Mutations in a minibinder against a Paenibacillus aquistagni TetR family regulator

The binder covered a largely helical surface on a TetR family transcriptional regulator from Paenibacillus aquistagni, where hydrophobic patches were bordered by charged and polar side chains. The starting design had 64 residues and three helices. All structures and outcomes described here were computed, and none was tested experimentally.

Target sequence: MLEFTIQERRCPLIMEKKERIWHAALQQFYDKGFEAASTNQITKAAGVSKGILFHYYTDKKTLYLSIVDDCIEHYYKKLVSQMNNVSDDLFEALQQLSDLKIQLFREEPIRYGIVAKAFLDSPSALRDELQARQQKWKEMSIPLLVEKVDRKHLRADINMKLAIEFVMTALEAILLKLMSNQADRKQPDIPSLQMEVYIDMLKYGVYNLQEEEKA

Starting binder sequence: HETEEERKARNRRLSKEDLEFLKRTLPGSEKGQILIRILQALIDANDPEAANFRMLVTFLISGF

Computed backbone of the complex, before any changes:
């Protein structure tokens, strides 16, 4: 079939085929994972030849990483668009961003589900590449918080960017420690989680406590 | 300033809905199952830490 619709004339032919590959690959990787995904099934679903797929993406690894990159970038752009509604208090902002992330995940579960799968269940062949991406996107999130957070909440003697980086790094480490401590338990030990204690220690370390007490 | 009853209601509403969604969408990996077990236990106990744990999880699953 070589006939094009009016819509296809408004989209470059290259963009249409690349978009069909992208959507078919997203679905296949989401359903099967990286290792079990089939480029033959991707090309069949996209209605393209195998030669065309590899022209745009080189190999299966590059295709997978391109999809993960596009999904993370879409997530990031959506969060940027909603930053005006986020608190200027760091820890309140982090909670509100959590709410927004879950909401976005609900709206496009396959698009954001592939990101969760990539980071929680990284294919061993891609571990280094995915770790580097995670680090890159954590670093890109810092300026969003620096622009949003009001300096008055923080200690005057610390750098705001460094304080925000410290808090985000510590929160990740706290989660990984909690997961490790609970890994062998059939029933979680809730009293041992103590997340509020850890969060309070972070606040006391970076917040201006004298001004908050006067409020 | 949020009252104790208002905080409990918020935690119950958001955490239960979030748990059902996360159970359907998190990977079946060992890490995913650990996260689900902890979140489920916090919600079942009506523990105020559920919102904190959910926040920590979203850093891990979003990549930032």
């Amino acid at each position: 079939m070589l006939e094009f619709t009016i819509q296809e004339r408004r989209c470059p032919l290259i963009m249409e085929k690349k978009e069909r590959i992208w959507h078919a690959a997203l679905q296949q990787f989401y359903d099967k994972g990286f290792e079990a995904a089939s480029t033959n099934q991707i090309t069949k679903a996209a209605g393209v030849s195998k030669g065309i797929l590899f022209h745009y993406y080189t190999d299966k690894k590059t295709l997978y990483l391109s999809i993960v990159d596009d999904c993370i970038e879409h997530y990031y752009k959506k969060l940027v668009s909603q930053m005006n509604n986020v608190s200027d208090d760091l820890f309140e902002a982090l909670q509100q961003l959590s709410d927004l992330k879950i909401q976005l995940f609900r709206e496009e579960p396959i698009r954001y589900g592939i990101v969760a799968k990539a980071f929680l269940d990284s294919p061993s062949a891609l571990r280094d590449e995915l770790q580097a991406r995670q680090q890159k996107w954590k670093e890109m999130s810092i300026p969003l918080l620096v622009e949003k957070v009001d300096r008055k909440h923080l200690r005057a003697d610390i750098n705001m960017k460094l304080a925000i980086e410290f808090v985000m790094t510590a929160l990740e480490a706290i989660l990984l420690k909690l997961m490790s401590n609970q890994a062998d338990r059939k029933q979680p030990d809730i009293p041992s989680l103590q997340m509020e204690v850890y969060i309070d220690m972070l606040k006391y370390g970076v917040y201006n406590l004298q001004e908050e007490e006067k409020a | 300033h949020e009252t104790e009853e208002e905080r409990k209601a918020r935690n119950r509403r958001l955490s239960k809905e979030d748990l059902e969604f996360l159970k359907r969408t998190l990977p079946g990996s060992e890490k995913g199952q650990i996260l689900i077990r902890i979140l489920q236990a916090l919600i079942d106990a009506n523990d105020p830490e559920a919102a904190n744990f959910r926040m920590l999880v979203t850093f891990l699953i979003s990549g930032f």

Each variant was made from, and compared with, the best design to that point, called the working design. Mutated positions belong to the binder, and their contact partners belong to the target.

(1) L42E replaced a helix 2 leucine that rested against target I190 and L193. The binder's predicted grip was loosened. Glutamate only grazed P191 and L193, and binder I38 and A41 lost contact with P188. A charged group was probably a poor match for this nonpolar patch.

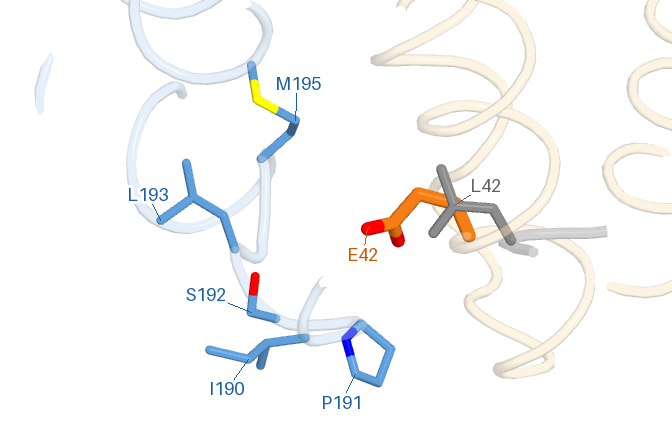
L42E beside target I190, P191 and L193, with the old side chain gray, the new one orange and target residues blue. The close-ups each come from a single predicted structure, whose polar contacts are dashed; the description keeps to bonds found in a majority of the models.

(2) P27L+T58L changed a loop proline touching K117 and a helix 3 threonine that hydrogen-bonded to S98 and touched K101 and I102. Predicted affinity was about the same. L27 had no stable partner, and L58 lay against S98 and K101 without the hydrogen bond. New contacts from binder L22 and T25 may have offset the losses.

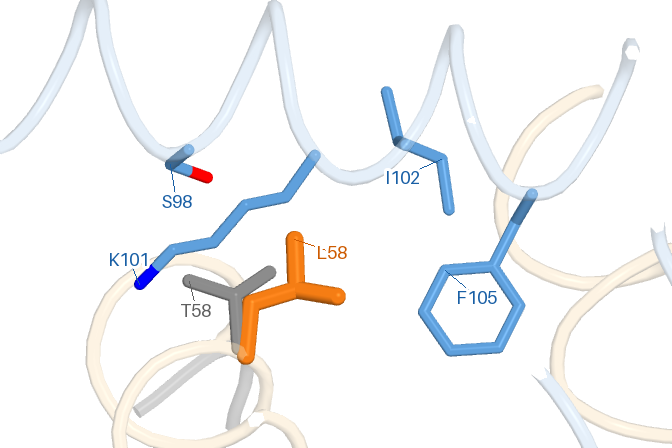
T58L with target S98, K101, I102 and F105.

(3) L56M altered a helix 3 leucine seated against L171, L175 and M195. It produced a gain in computed binding and was carried forward. Methionine kept L175 and M195 and reached I174 and I199 in place of L171. Its longer, unbranched chain probably suited the shape of this hydrophobic pocket.

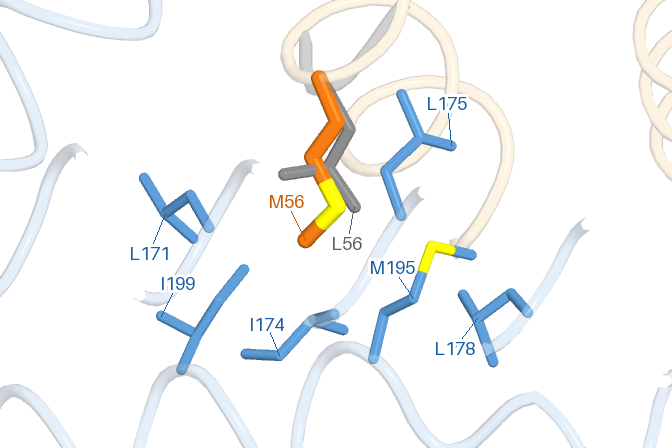
L56M among target L171, I174, L175, M195 and I199.

(4) F21E+F64M replaced a helix 1 phenylalanine touching F105 and R106, and the terminal phenylalanine, which lay among I72, Y75, Y76, L79, K101, W137 and S141. The pair was estimated to leave binding essentially unchanged. E21 touched I102, F105 and R106, while M64 retained Y75, Y76, L79, W137 and a backbone hydrogen bond to K101. Methionine seemed able to cover much of the ring's site, although neither mutation was tried alone.

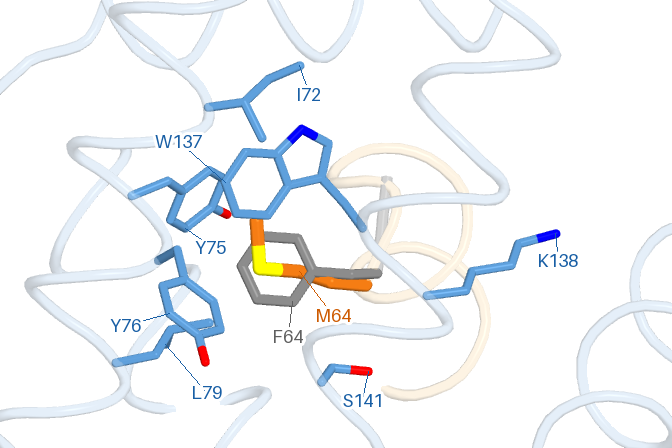
F64M with target I72, Y75, Y76, L79 and W137.

(5) A41V+M55A changed a helix 2 alanine facing P188 and I190 and a helix 3 methionine contacting L94, Q95, S98 and L171. Grafting both onto the working design greatly loosened its modelled grip. V41 kept the same partners, whereas A55 merely brushed Q95 and S98. Emptying the space beside L94 and L171 was the likelier cause, but a cost from valine could not be excluded.

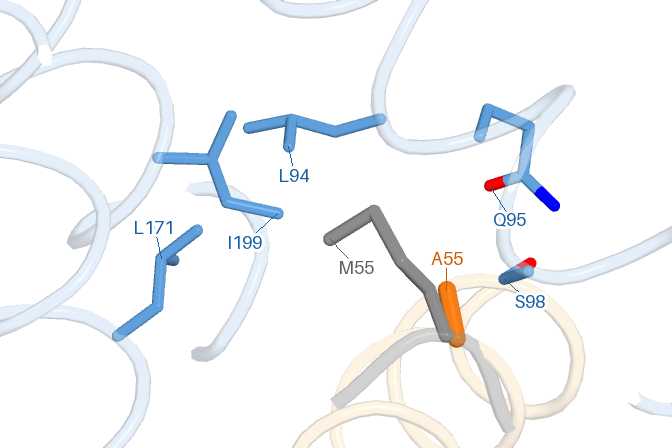
M55A with target L94, Q95, S98 and L171.

(6) L60A shortened a helix 3 leucine that touched L120 and L175. The predicted hold on the target tightened, and the mutation was retained. A60 gave up those contacts, but its backbone hydrogen-bonded to Q134. In helix 1, binder R10 gained a salt bridge to D99 and L14 met D99 and I102, while D18 lost its salt bridge to R106. Removing bulk may have let the binder settle differently.

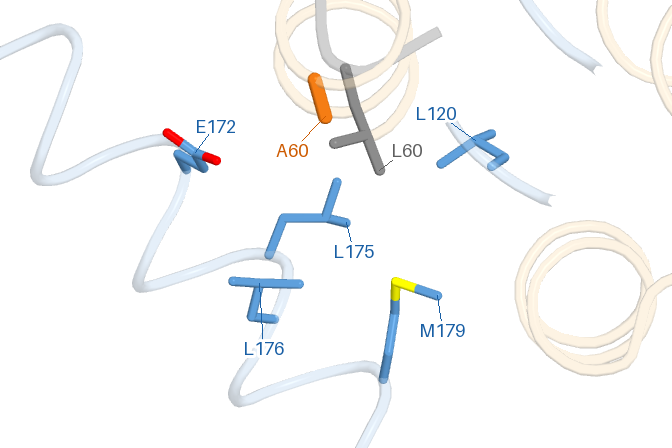
L60A with target L120, E172, L175 and M179.

(7) N52F+I61L changed two helix 3 residues: N52 touched M195 and I199 and hydrogen-bonded to E196, while I61 lay against F105, A116 and L120. The variant's computed affinity was lower. F52 kept only I199, and L61 lost F105. The ring's inability to replace the hydrogen bond may have contributed, but this variant could not separate the two effects.

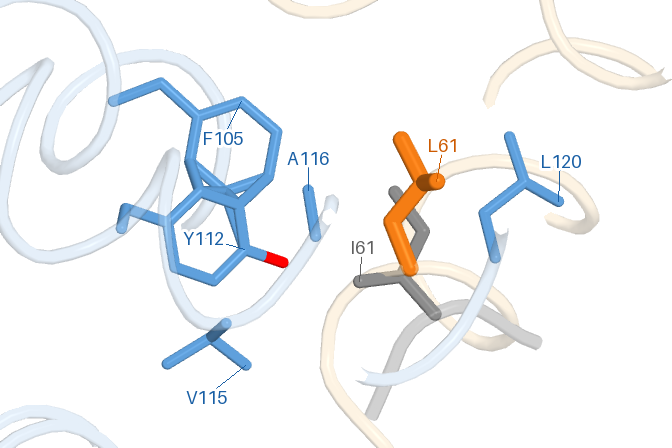
I61L with target F105, A116 and L120.

(8) E49S replaced a helix 3 glutamate that hydrogen-bonded to the backbone of M195 and E196, close to the like charge of E196. It produced a loss in predicted binding. Serine still touched both residues but made neither hydrogen bond, and the contacts of binder R10 and L14 also disappeared. Reaching the backbone apparently mattered more than relieving charge repulsion.

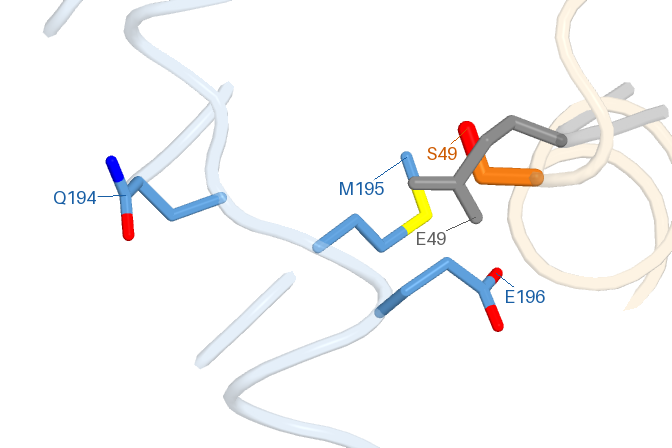
E49S with target Q194, M195 and E196.

(9) T25L+I61V altered a helix 1 threonine that touched G113 and K117, with a backbone hydrogen bond to K117, and the isoleucine facing F105, A116 and L120. The combination was estimated to diminish binding sharply. V61 kept its partners, but L25 traded the threonine's contacts for F105, and binder F21 lost Y112 and A116. Leucine may have been too bulky beside G113, though its effect was not isolated.

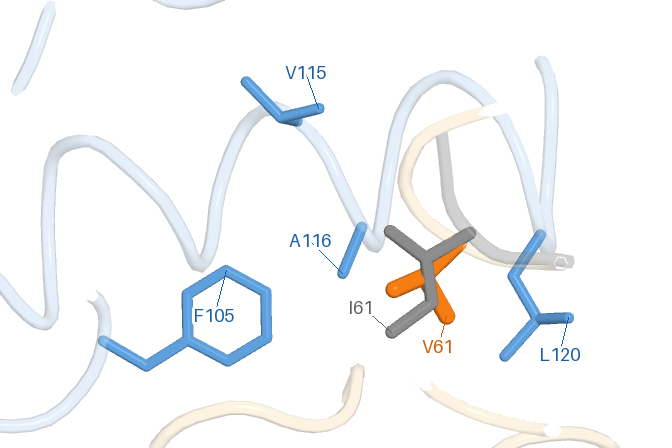
I61V with target F105, V115, A116 and L120.

(10) E17Q neutralized a helix 1 glutamate that formed a salt bridge with R106. The modelled grip stayed much as it was. Glutamine made only glancing contact with I102 and R106, suggesting that the bridge contributed little, as is common for exposed charge pairs.

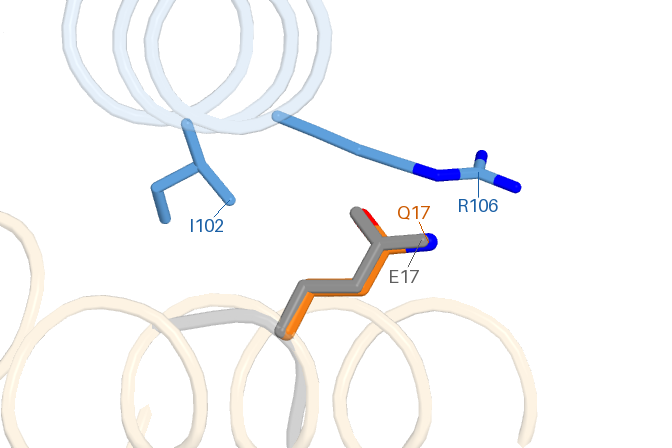
E17Q with target I102 and R106.

(11) I61L, now alone, again replaced the residue against F105, A116 and L120. The predicted hold was about the same. In a shifted pose, leucine touched L120, L175 and M179 and made a backbone hydrogen bond to Q134, apparently exchanging one nonpolar surface for another. This implicated N52F, alone or in combination, in the loss seen in variant 7.

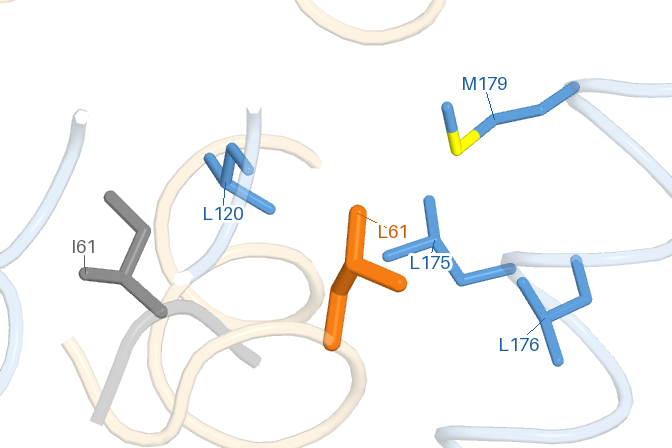
I61L with target L120, L175 and M179, the old binder overlaid on the new pose.

(12) M55Y placed an aromatic ring where methionine met L94, Q95, S98 and L171. Computed affinity was far lower. Tyrosine reached I199 but lost L94, and the backbone hydrogen bonds from binder A51 to Q95 and R54 to S98 disappeared. The rigid ring probably displaced helix 3. Together with variant 5, this suggested a pocket suited to a medium-sized, flexible side chain.

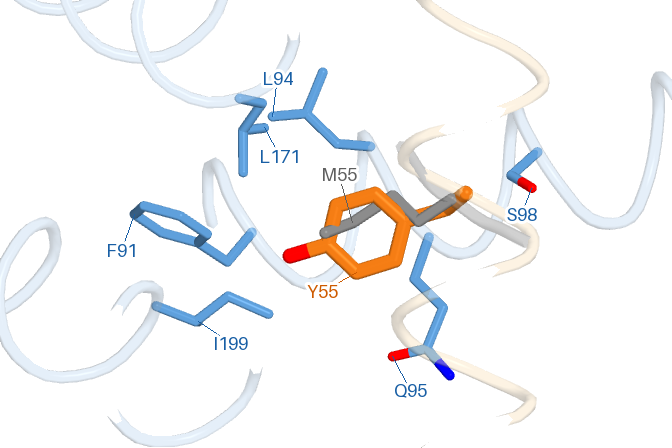
M55Y with target L94, Q95, S98, L171 and I199.

(13) F59Y added a hydroxyl to a helix 3 ring touching L94 and M168. It produced no net change in predicted binding. Tyrosine kept only M168, while binder F64 gained I72, Y75 and Y76 and lost L97. These changes may have balanced out.

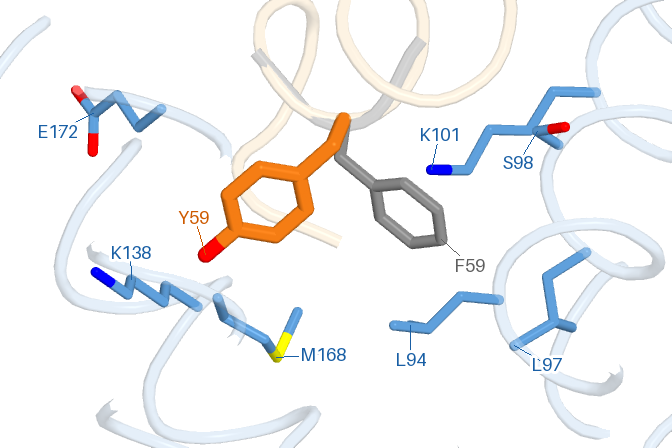
F59Y with target L94, K101, M168 and E172.

(14) K31F replaced a helix 2 lysine that lay against M179. It was estimated to reduce binding severely. The ring touched L120, L176 and M179, while helix 1 lost the links from R10 to D99, L14 to I102 and R24 to Y30. The local contacts did not explain the result, although the distant losses suggested a disturbed fit.

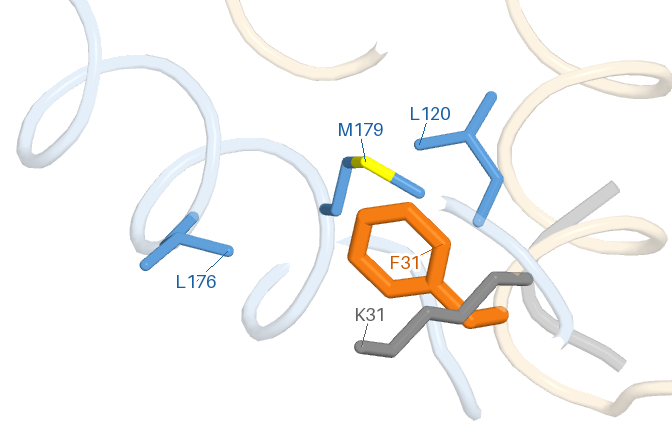
K31F with target L120, L176 and M179.

(15) L26F+F59M changed a loop leucine touching K117 and L120 and the phenylalanine against L94 and M168. Together they improved the predicted grip, and both were kept. F26 added A116, M59 exchanged L94 for L171, and binder S29 gained a hydrogen bond to D121. A broader ring and a more pliable chain may each have fitted better, but neither could be credited alone.

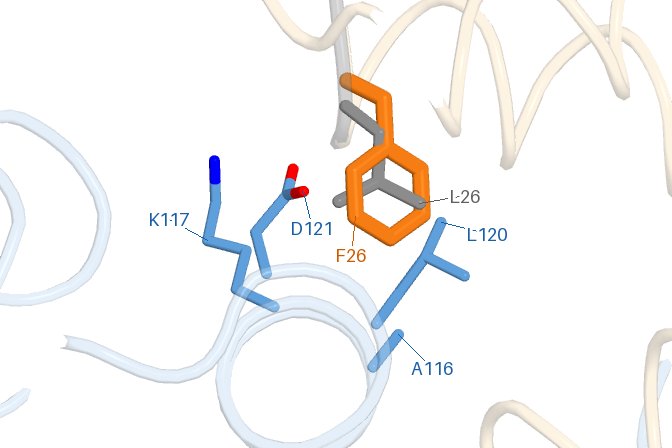
L26F with target A116, K117, L120 and D121.

The best design overall carried L26F+L56M+F59M+L60A. It was predicted to bind far better than the starting design, with a confidently modelled interface.

Final binder sequence: HETEEERKARNRRLSKEDLEFLKRTFPGSEKGQILIRILQALIDANDPEAANFRMMVTMAISGF

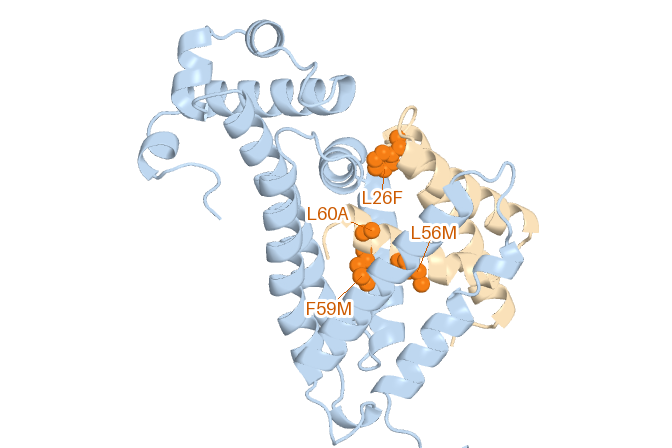
The final complex, with the target pale blue, the binder pale orange and the side chains that differ from the start as orange spheres.

For this target, the predictions favored flexible hydrophobic side chains at the center of helix 3: M55 against target L94 and L171, and M56 against I174, L175, M195 and I199. They also favored a small residue at binder position 60 and, as a pair, F26 with M59. Around this core, the preferred binder residues were a nonpolar L42 facing target I190 and L193, an E49 long enough to hydrogen-bond to the target backbone, and K31 beside M179. Retaining T25 and N52 was supported less directly, by double mutations. Binder positions 17, 59 and 61 tolerated conservative changes. The predictions argued against a charge at 42, serine at 49, an aromatic ring at 31 or 55 and, probably, shrinking 55 to alanine.